User: The target is an acyl carrier protein homolog from Mycoplasmoides: MQTHEILLKIKEIAKSKNFNLNLDEKTINQPLRELKIDSLDMFSIVVSLENEFGISFDDEKLMNLKNLADLVLEVKNLLAKKGV
The starting binder is an antibody Fv: VH: QVQLVQSGGEVKKPGASVKVSCKASGYSSSRLLISWVRQAPGQGLEWMGWILIIFGTTNYEQKFQGRVTMTTDTSTGTAYMELRSLTSDDTAVYYCARGHQDVIIGRPTGAMDVWGQGTTVTVSS VL: DIQLTQSPDSLAVSLGERATINCKSSQSLYSSRYGRNALAWYQQKPGQPPKLLIYWASERASGVPDRFSGSGSGTDFTLTISSLQAEDVAVYYCQQYGSNSYTFGGGTKVDIK

Predicted structure:
């Protein structure tokens, strides 16, 4: 699954929770704290990604997320592992 | 199904601290929001705060700000609540509770759907 | 802080009769984000933790009997037990989550008359 497809899914999930993400080159590489995303909303995005894609994020990877680009990469990696 | 098991009761002297544990069971137990609620003898319920286990982010009730510290161990799915500078007014049963997660909204609500058994803390001189 | 006032403090109701508990909030609990009112109801029996009955003011939690229903909006909310059973003897609490500081009502003790 391509990177931009995963970004679109994250944007769709945020919209479904009445929360808009501006996903462009600047925002995906910004530190998560600077995006002013409520930790409960970030949590709900993570859980929704796990449920929708049938993946399970490693806790250490989630604890160490720096930006949305890291999240997208981890989704891509987990989908590749699942898809063998 | 999620079950919350708390540490045993404690007797403390004024000025001491207490640390109560709350262990969640089940897959992805780190995917929990845990509230702490206390109930003094014969009294109602008082919300103290919550912690989101996976991120360690907290929201403390203002009354307890500066006296309470909530922490997690994500590897075991355990939440902790430490209350410092105890007085006799802190004598209560302390509950942990899972934040209810609405399936449609997919975000923890402020409701609490699974409760631990409670931990009695007695503060006496 | 959003204050919740429950009434009555206690009531006695005959078996099979309707019990009605009121909860009034100092501020509206309506969430424009979710289109719902951020209020829950709990049942607590002696020596037990609280049990969630109702969330979003009117949504029944899993496993809760149909005789329990929640209603109301804004600042005025009601828990109704349509046909009181012996096992319903308990203290009932409302709780708001309309802000970052959750609060409970003072509780209503329900007894059999």
């Amino acid at each position: 699954m391509q990177t931009h497809e995963i970004l679109l899914k994250i944007k769709e999930i945020a919209k479904s929770k009445n929360f808009n993400l501006n996903l462009d080159e600047k925002t995906i590489n910004q530190p998560l704290r600077e995006l002013k995303i409520d930790s409960l909303d970030m949590f709900s995005i993570v859980v929704s990604l796990e449920n929708e894609f049938g993946i399970s994020f490693d806790d250490e990877k989630l604890m160490n997320l720096k930006n949305l680009a890291d999240l997208v990469l981890e989704v891509k990696n987990l989908l590749a592992k699942k898809g063998v | 199904q999620v079950q919350l098991v708390q540490s045993g009761g404690e007797v403390k002297k004024p000025g001491a601290s207490v640390k109560v544990s709350c262990k969640a069971s089940g897959y992805s137990s780190s995917r929990l929001l845990i509230s702490w609620v206390r109930q003094a003898p014969g009294q109602g319920l008082e919300w103290m705060g919550w912690i989101l286990i996976i991120f360690g982010t907290t929201n403390y009730e203002q009354k307890f700000q500066g006296r309470v510290t909530m922490t997690t161990d994500t590897s075991t799915g355990t939440a902790y609540m430490e209350l410092r500078s105890l007085t006799s007014d802190d004598t209560a049963v302390y509950y942990c509770a899972r934040g209810h997660q609405d399936v449609i909204i997919g975000r923890p609500t402020g409701a609490m759907d699974v409760w631990g058994q409670g931990t009695t803390v007695t503060v006496s001189s | 802080d959003i204050q919740l006032t429950q009434s009555p403090d206690s009531l006695a109701v005959s078996l099979g009769e309707r019990a009605t508990i009121n909860c009034k909030s100092s501020q509206s609990l309506y969430s424009s984000r979710y289109g719902r009112n951020a209020l829950a109801w709990y049942q607590q029996k002696p020596g037990q933790p609280p049990k969630l009955l109702i969330y979003w003011a009117s949504e029944r939690a899993s496993g809760v009997p149909d005789r329990f229903s929640g209603s109301g909006s804004g600042t005025d909310f009601t828990l109704t037990i349509s046909s009181l059973q012996a096992e319903d003897v308990a203290v009932y609490y409302c709780q708001q989550y309309g802000s970052n500081s959750y609060t409970f009502g003072g509780g209503t003790k329900v007894d059999i008359k």
Where do they meet?

Expert: On a mostly helical surface of the target, where hydrophobic Leu40, Met42, Phe43 and Leu62 lie among polar residues such as Lys17, Ser39, Asp41, Glu50 and Asp59. All three heavy-chain CDRs and CDR-L1 make contact. Binder residues are marked HC or LC and numbered sequentially along each chain; unmarked residues are the target's. Every structure and outcome here is computed, with no lab measurement behind it.

User: Predict the direction in which HC F55L shifts affinity for the target.

Expert: Sharply downward, by prediction. In CDR-H2, HC Phe55 lies against Met42, Phe43 and Leu62, whereas leucine reaches only Phe43. The hydrogen bond from HC Thr57 to Ser39 also disappears. The smaller side chain probably underfills this hydrophobic patch, and the starting design remains the current lead.

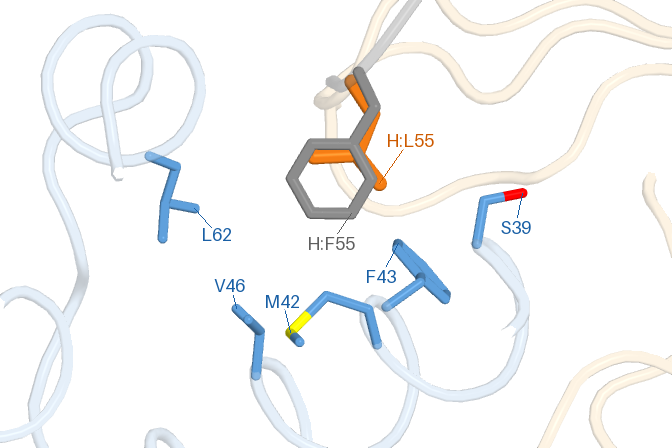
HC F55L near target Met42, Phe43 and Leu62, with the old side chain gray, the new one orange and target residues blue. Only one of the repeated predictions is pictured each time, with dashes for its possible hydrogen bonds; the text follows the consensus of the predictions, so the two can differ.

User: Consider LC R33K. Does it raise, lower, or preserve binding?

Expert: It is predicted to lower it. LC Arg33, in CDR-L1, forms a salt bridge with Asp41 and hydrogen bonds with Lys17 and Asn18. Lysine merely rests against Asn18. Charge alone seems insufficient without arginine's reach and multiple hydrogen-bond donors, so arginine stays.

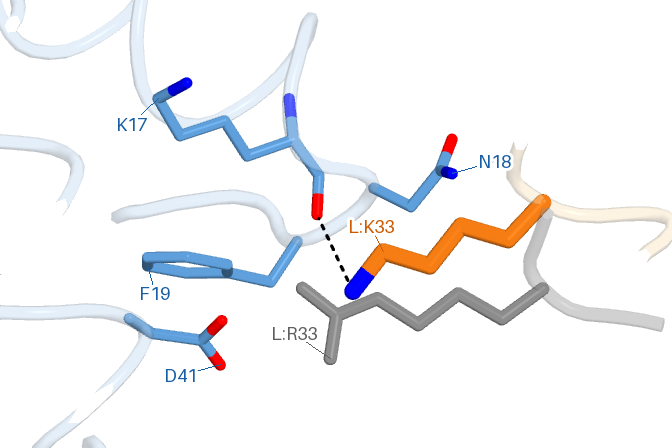
LC R33K with target Lys17, Asn18 and Asp41.

User: Explain what HC R31M does to binding.

Expert: It severely impairs predicted binding. HC Arg31, in CDR-H1, leans on Phe43, pairs with both Glu50 and Asp59, and hydrogen bonds to the Phe57 backbone. Methionine is long but cannot form those salt bridges, a likely cause. The variant has no reliable modelled placement, so its contacts are unknown.

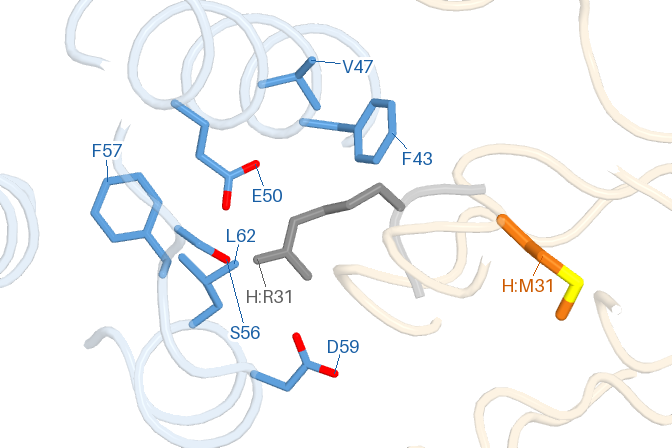
HC R31M, laid onto the earlier design's pose, with target Phe43, Glu50, Phe57 and Asp59.

User: Which way does HC L33W move affinity?

Expert: Predicted affinity drops steeply. Both leucine and tryptophan touch Leu40 from this CDR-H1 position, but with tryptophan, HC Arg107 loses its contact with Leu40 and HC Thr57 its hydrogen bond to Ser39. The bulky ring may be crowding the surrounding interface.

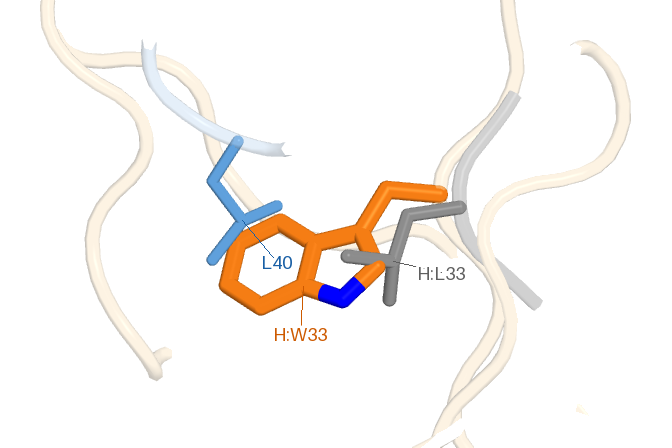
HC L33W beside target Leu40.

User: Does HC F55D raise, lower, or preserve binding?

Expert: It lowers predicted binding greatly. No trustworthy arrangement of the complex emerges, so the explanation rests on chemistry. A short, charged aspartate is a poor substitute for a ring nestled among Met42, Phe43 and Leu62, where shedding water would be costly.

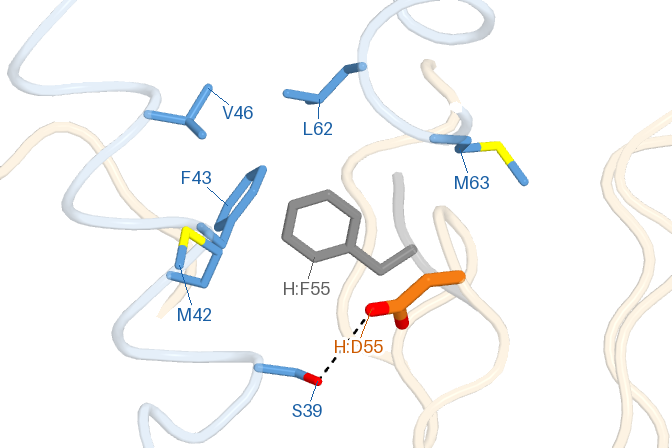
HC F55D with target Met42, Phe43 and Leu62.

User: What does HC L52F do to binding?

Expert: It enhances predicted binding, and this variant becomes the current lead. Phenylalanine keeps the same partners as this CDR-H2 leucine, namely Ser39, Leu40 and Phe43, and plausibly fills the space between them better. Elsewhere, HC Phe55 now touches Ser39, HC Arg31 packs against Asp59 and LC Tyr34 hydrogen bonds to Asp41, while HC Ile105 loses a backbone hydrogen bond to Lys17.

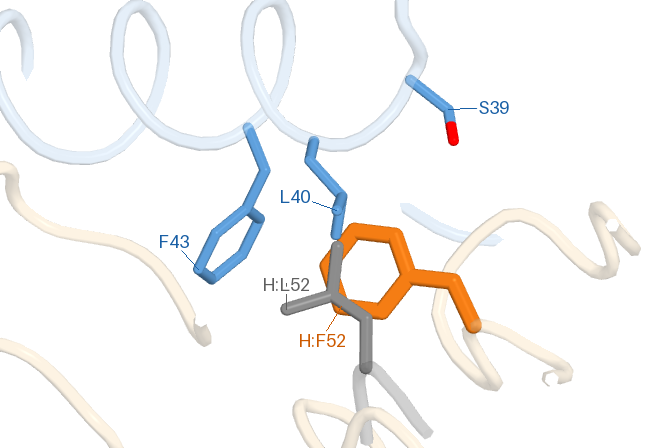
HC L52F with target Ser39, Leu40 and Phe43.

User: Predict how HC F55Y shifts affinity from the current lead.

Expert: Far downward, in the prediction. HC Phe55 contacts Ser39, Met42 and Phe43 in this lead, and tyrosine loses Met42. The added hydroxyl may be too bulky or polar for the spot. Together with leucine and aspartate, this suggests a need for both the ring and a nonpolar tip.

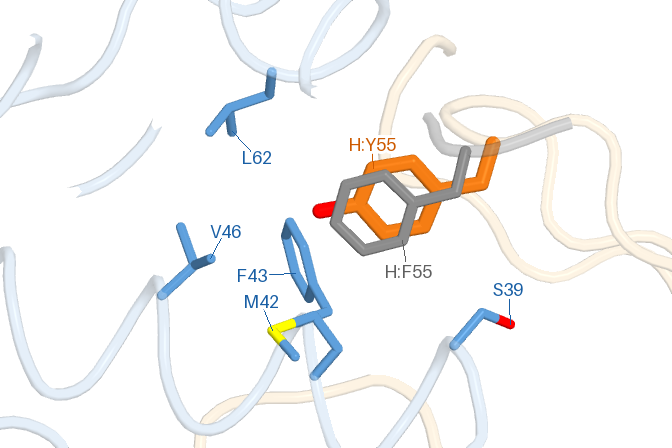
HC F55Y with target Ser39, Met42 and Phe43.

User: Consider HC R31Y. Is binding raised, lowered, or preserved?

Expert: Predicted binding is much lower. Tyrosine retains the contact with Phe43 but gives up both salt bridges, to Glu50 and Asp59, and the hydrogen bond to the Phe57 backbone. Packing alone apparently cannot replace a positive charge between two acids.

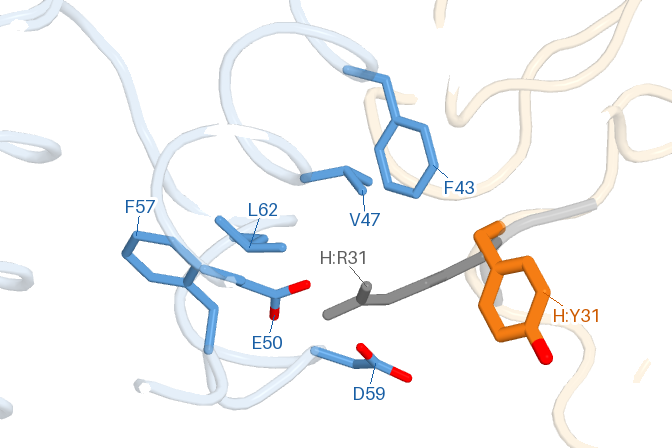
HC R31Y with target Phe43, Glu50, Phe57 and Asp59.

User: Explain the effect of HC G106E.

Expert: It strengthens predicted binding and joins HC L52F in the current lead. HC Gly106, in CDR-H3, only grazes Phe43, Ser44 and Val47. Glutamate forms a salt bridge with Lys17, hydrogen bonds to Ser48 and Asn51, and lies along Val47 and Ser48. These additions seem to outweigh losing the hydrogen bond between LC Tyr34 and Asp41.

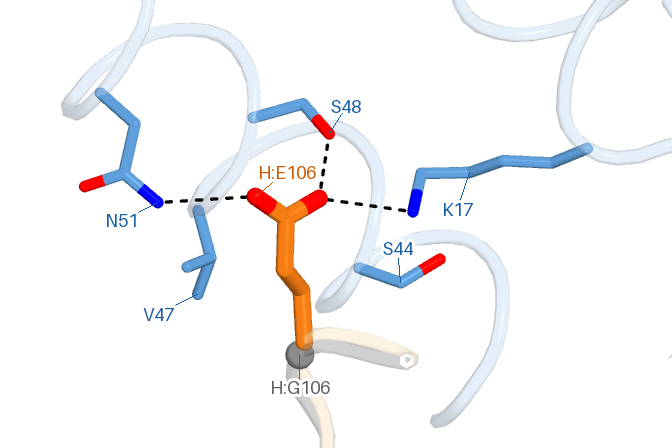
HC G106E with target Lys17, Val47, Ser48 and Asn51.

User: In which direction does HC S30D shift affinity?

Expert: Neither; predicted affinity is about unchanged, and the current lead stands. HC Ser30, in CDR-H1, hydrogen bonds to Asp59. Aspartate loses that bond and sets a like charge nearby, but still touches Asp59 and adds Met63. HC Trp50 also comes away from Leu40. The contacts do not readily explain why so little changes.

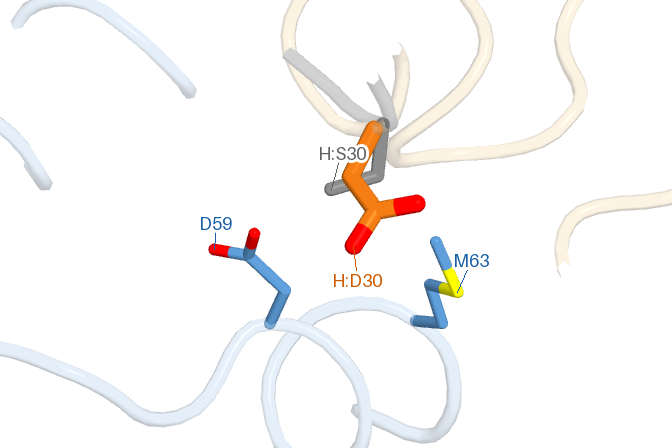
HC S30D near target Asp59 and Met63.

User: Does HC I105L raise, lower, or preserve binding?

Expert: It is expected to preserve it, so isoleucine stays. This CDR-H3 residue only brushes Lys17 and Ser44. With leucine, its backbone hydrogen bonds to Lys17, and the LC Arg33 backbone to Asn18. Neither brings an evident benefit, and the side chain probably contributes little.

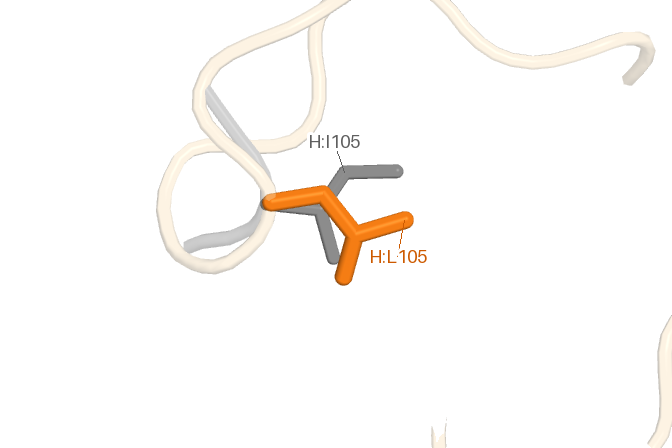
HC I105L, with no target residue close enough to be drawn.

User: What does HC T57L do to binding?

Expert: It badly impairs predicted binding. HC Thr57, in CDR-H2, hydrogen bonds to Ser39, which leucine can only touch. HC Trp50, HC Phe52 and HC Ile54 also lose contacts with Leu40, Ser39 and Met63, respectively, and two new light-chain hydrogen bonds do not compensate. A small hydroxyl-bearing residue seems to suit this position.

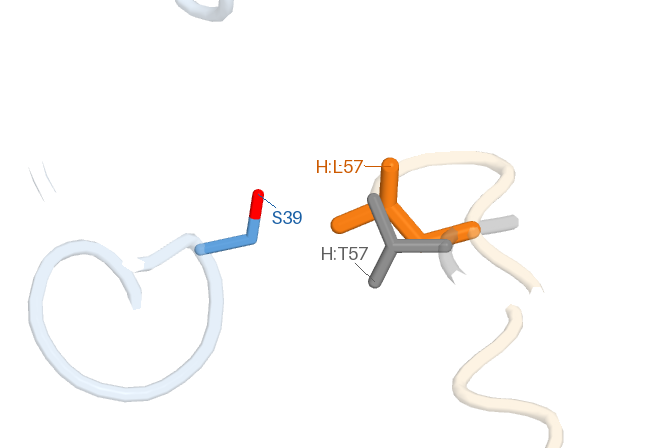
HC T57L beside target Ser39.

User: Predict the shift from HC R31Y, now that the current lead carries HC G106E.

Expert: Predicted affinity again falls a long way. This time tyrosine touches Phe43 and Asp59 and hydrogen bonds to the latter, but arginine's salt bridges and its bond to Phe57 are still lost. One neutral hydrogen bond appears unable to replace that network.

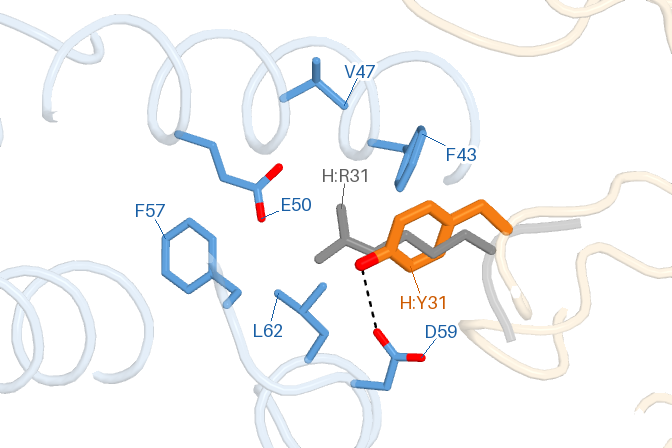
HC R31Y with target Phe43, Glu50, Phe57 and Asp59.

User: Consider HC F52V. Does it raise, lower, or preserve binding?

Expert: It lowers it substantially, by prediction. Valine keeps Phe43 but no longer reaches Ser39 or Leu40, and HC Ile54 loses Phe43. New backbone hydrogen bonds elsewhere do not make up for this. Phenylalanine beats both leucine and valine here, which suggests that filling the space matters.

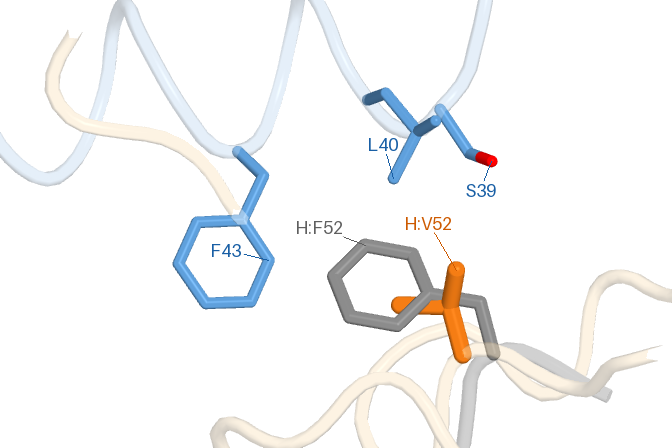
HC F52V with target Ser39, Leu40 and Phe43.

User: Explain what LC Y34S does to binding.

Expert: It leaves predicted binding essentially unchanged and is not carried forward. In the current lead, this CDR-L1 tyrosine only skims Asp41, and serine makes no consistent contact with the target. There was probably little to lose.

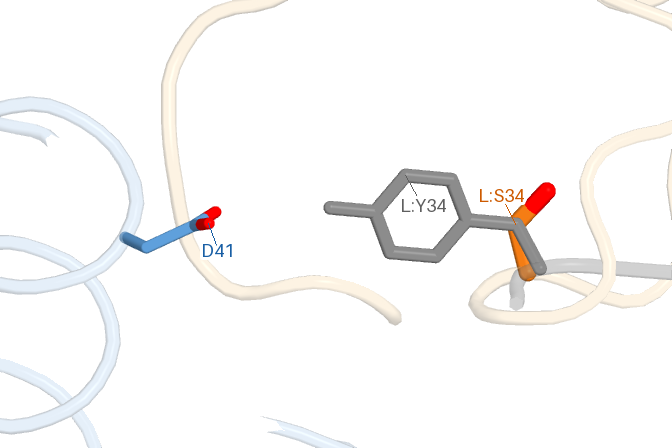
LC Y34S near target Asp41.

User: Which way does HC S30R move affinity?

Expert: Neither way appreciably, in the prediction, so serine stays. Arginine gives up the hydrogen bond to Asp59 and rests against Asp59 and Met63 without forming a salt bridge. Since neutral, negative and positive residues fare alike, charge seems to matter little here.

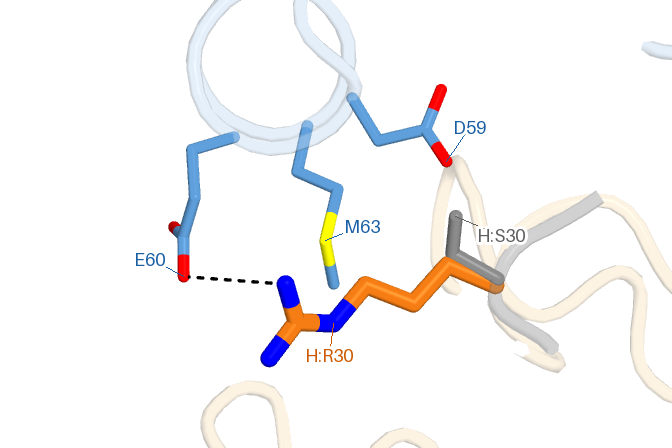
HC S30R with target Asp59, Glu60 and Met63.

User: Which design is best overall?

Expert: HC L52F/G106E, whose interface is confidently modelled and whose predicted binding is far better than the starting design's.
Its sequence is: VH: QVQLVQSGGEVKKPGASVKVSCKASGYSSSRLLISWVRQAPGQGLEWMGWIFIIFGTTNYEQKFQGRVTMTTDTSTGTAYMELRSLTSDDTAVYYCARGHQDVIIERPTGAMDVWGQGTTVTVSS VL: DIQLTQSPDSLAVSLGERATINCKSSQSLYSSRYGRNALAWYQQKPGQPPKLLIYWASERASGVPDRFSGSGSGTDFTLTISSLQAEDVAVYYCQQYGSNSYTFGGGTKVDIK

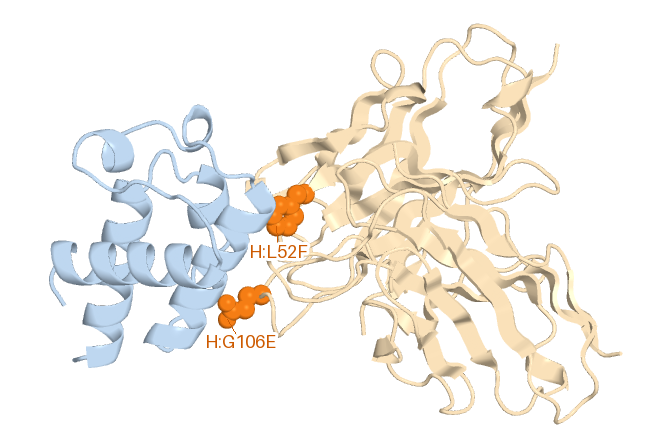
The whole final complex, with the target pale blue, the binder pale orange and the side chains of HC Phe52 and HC Glu106 as orange spheres.

User: What does this target want from a binder?

Expert: The predictions favor a closely fitted hydrophobic core bordered by specific polar partners. In the core, they favor phenylalanine at HC 52 and HC 55, covering Ser39, Leu40, Met42 and Phe43, with leucine at HC 33 against Leu40 and threonine at HC 57 bonding to Ser39. Around it, they favor arginine at HC 31 for Glu50 and Asp59, arginine at LC 33 for Asp41, and glutamate at HC 106 for Lys17, Ser48 and Asn51. HC 30, HC 105 and LC 34 tolerate the mutations tried.

They argue against shrinking either phenylalanine, adding polarity at HC 55, putting bulk at HC 33 or leucine at HC 57, and removing the charge at HC 31. At LC 33, even lysine is predicted to fall short of arginine.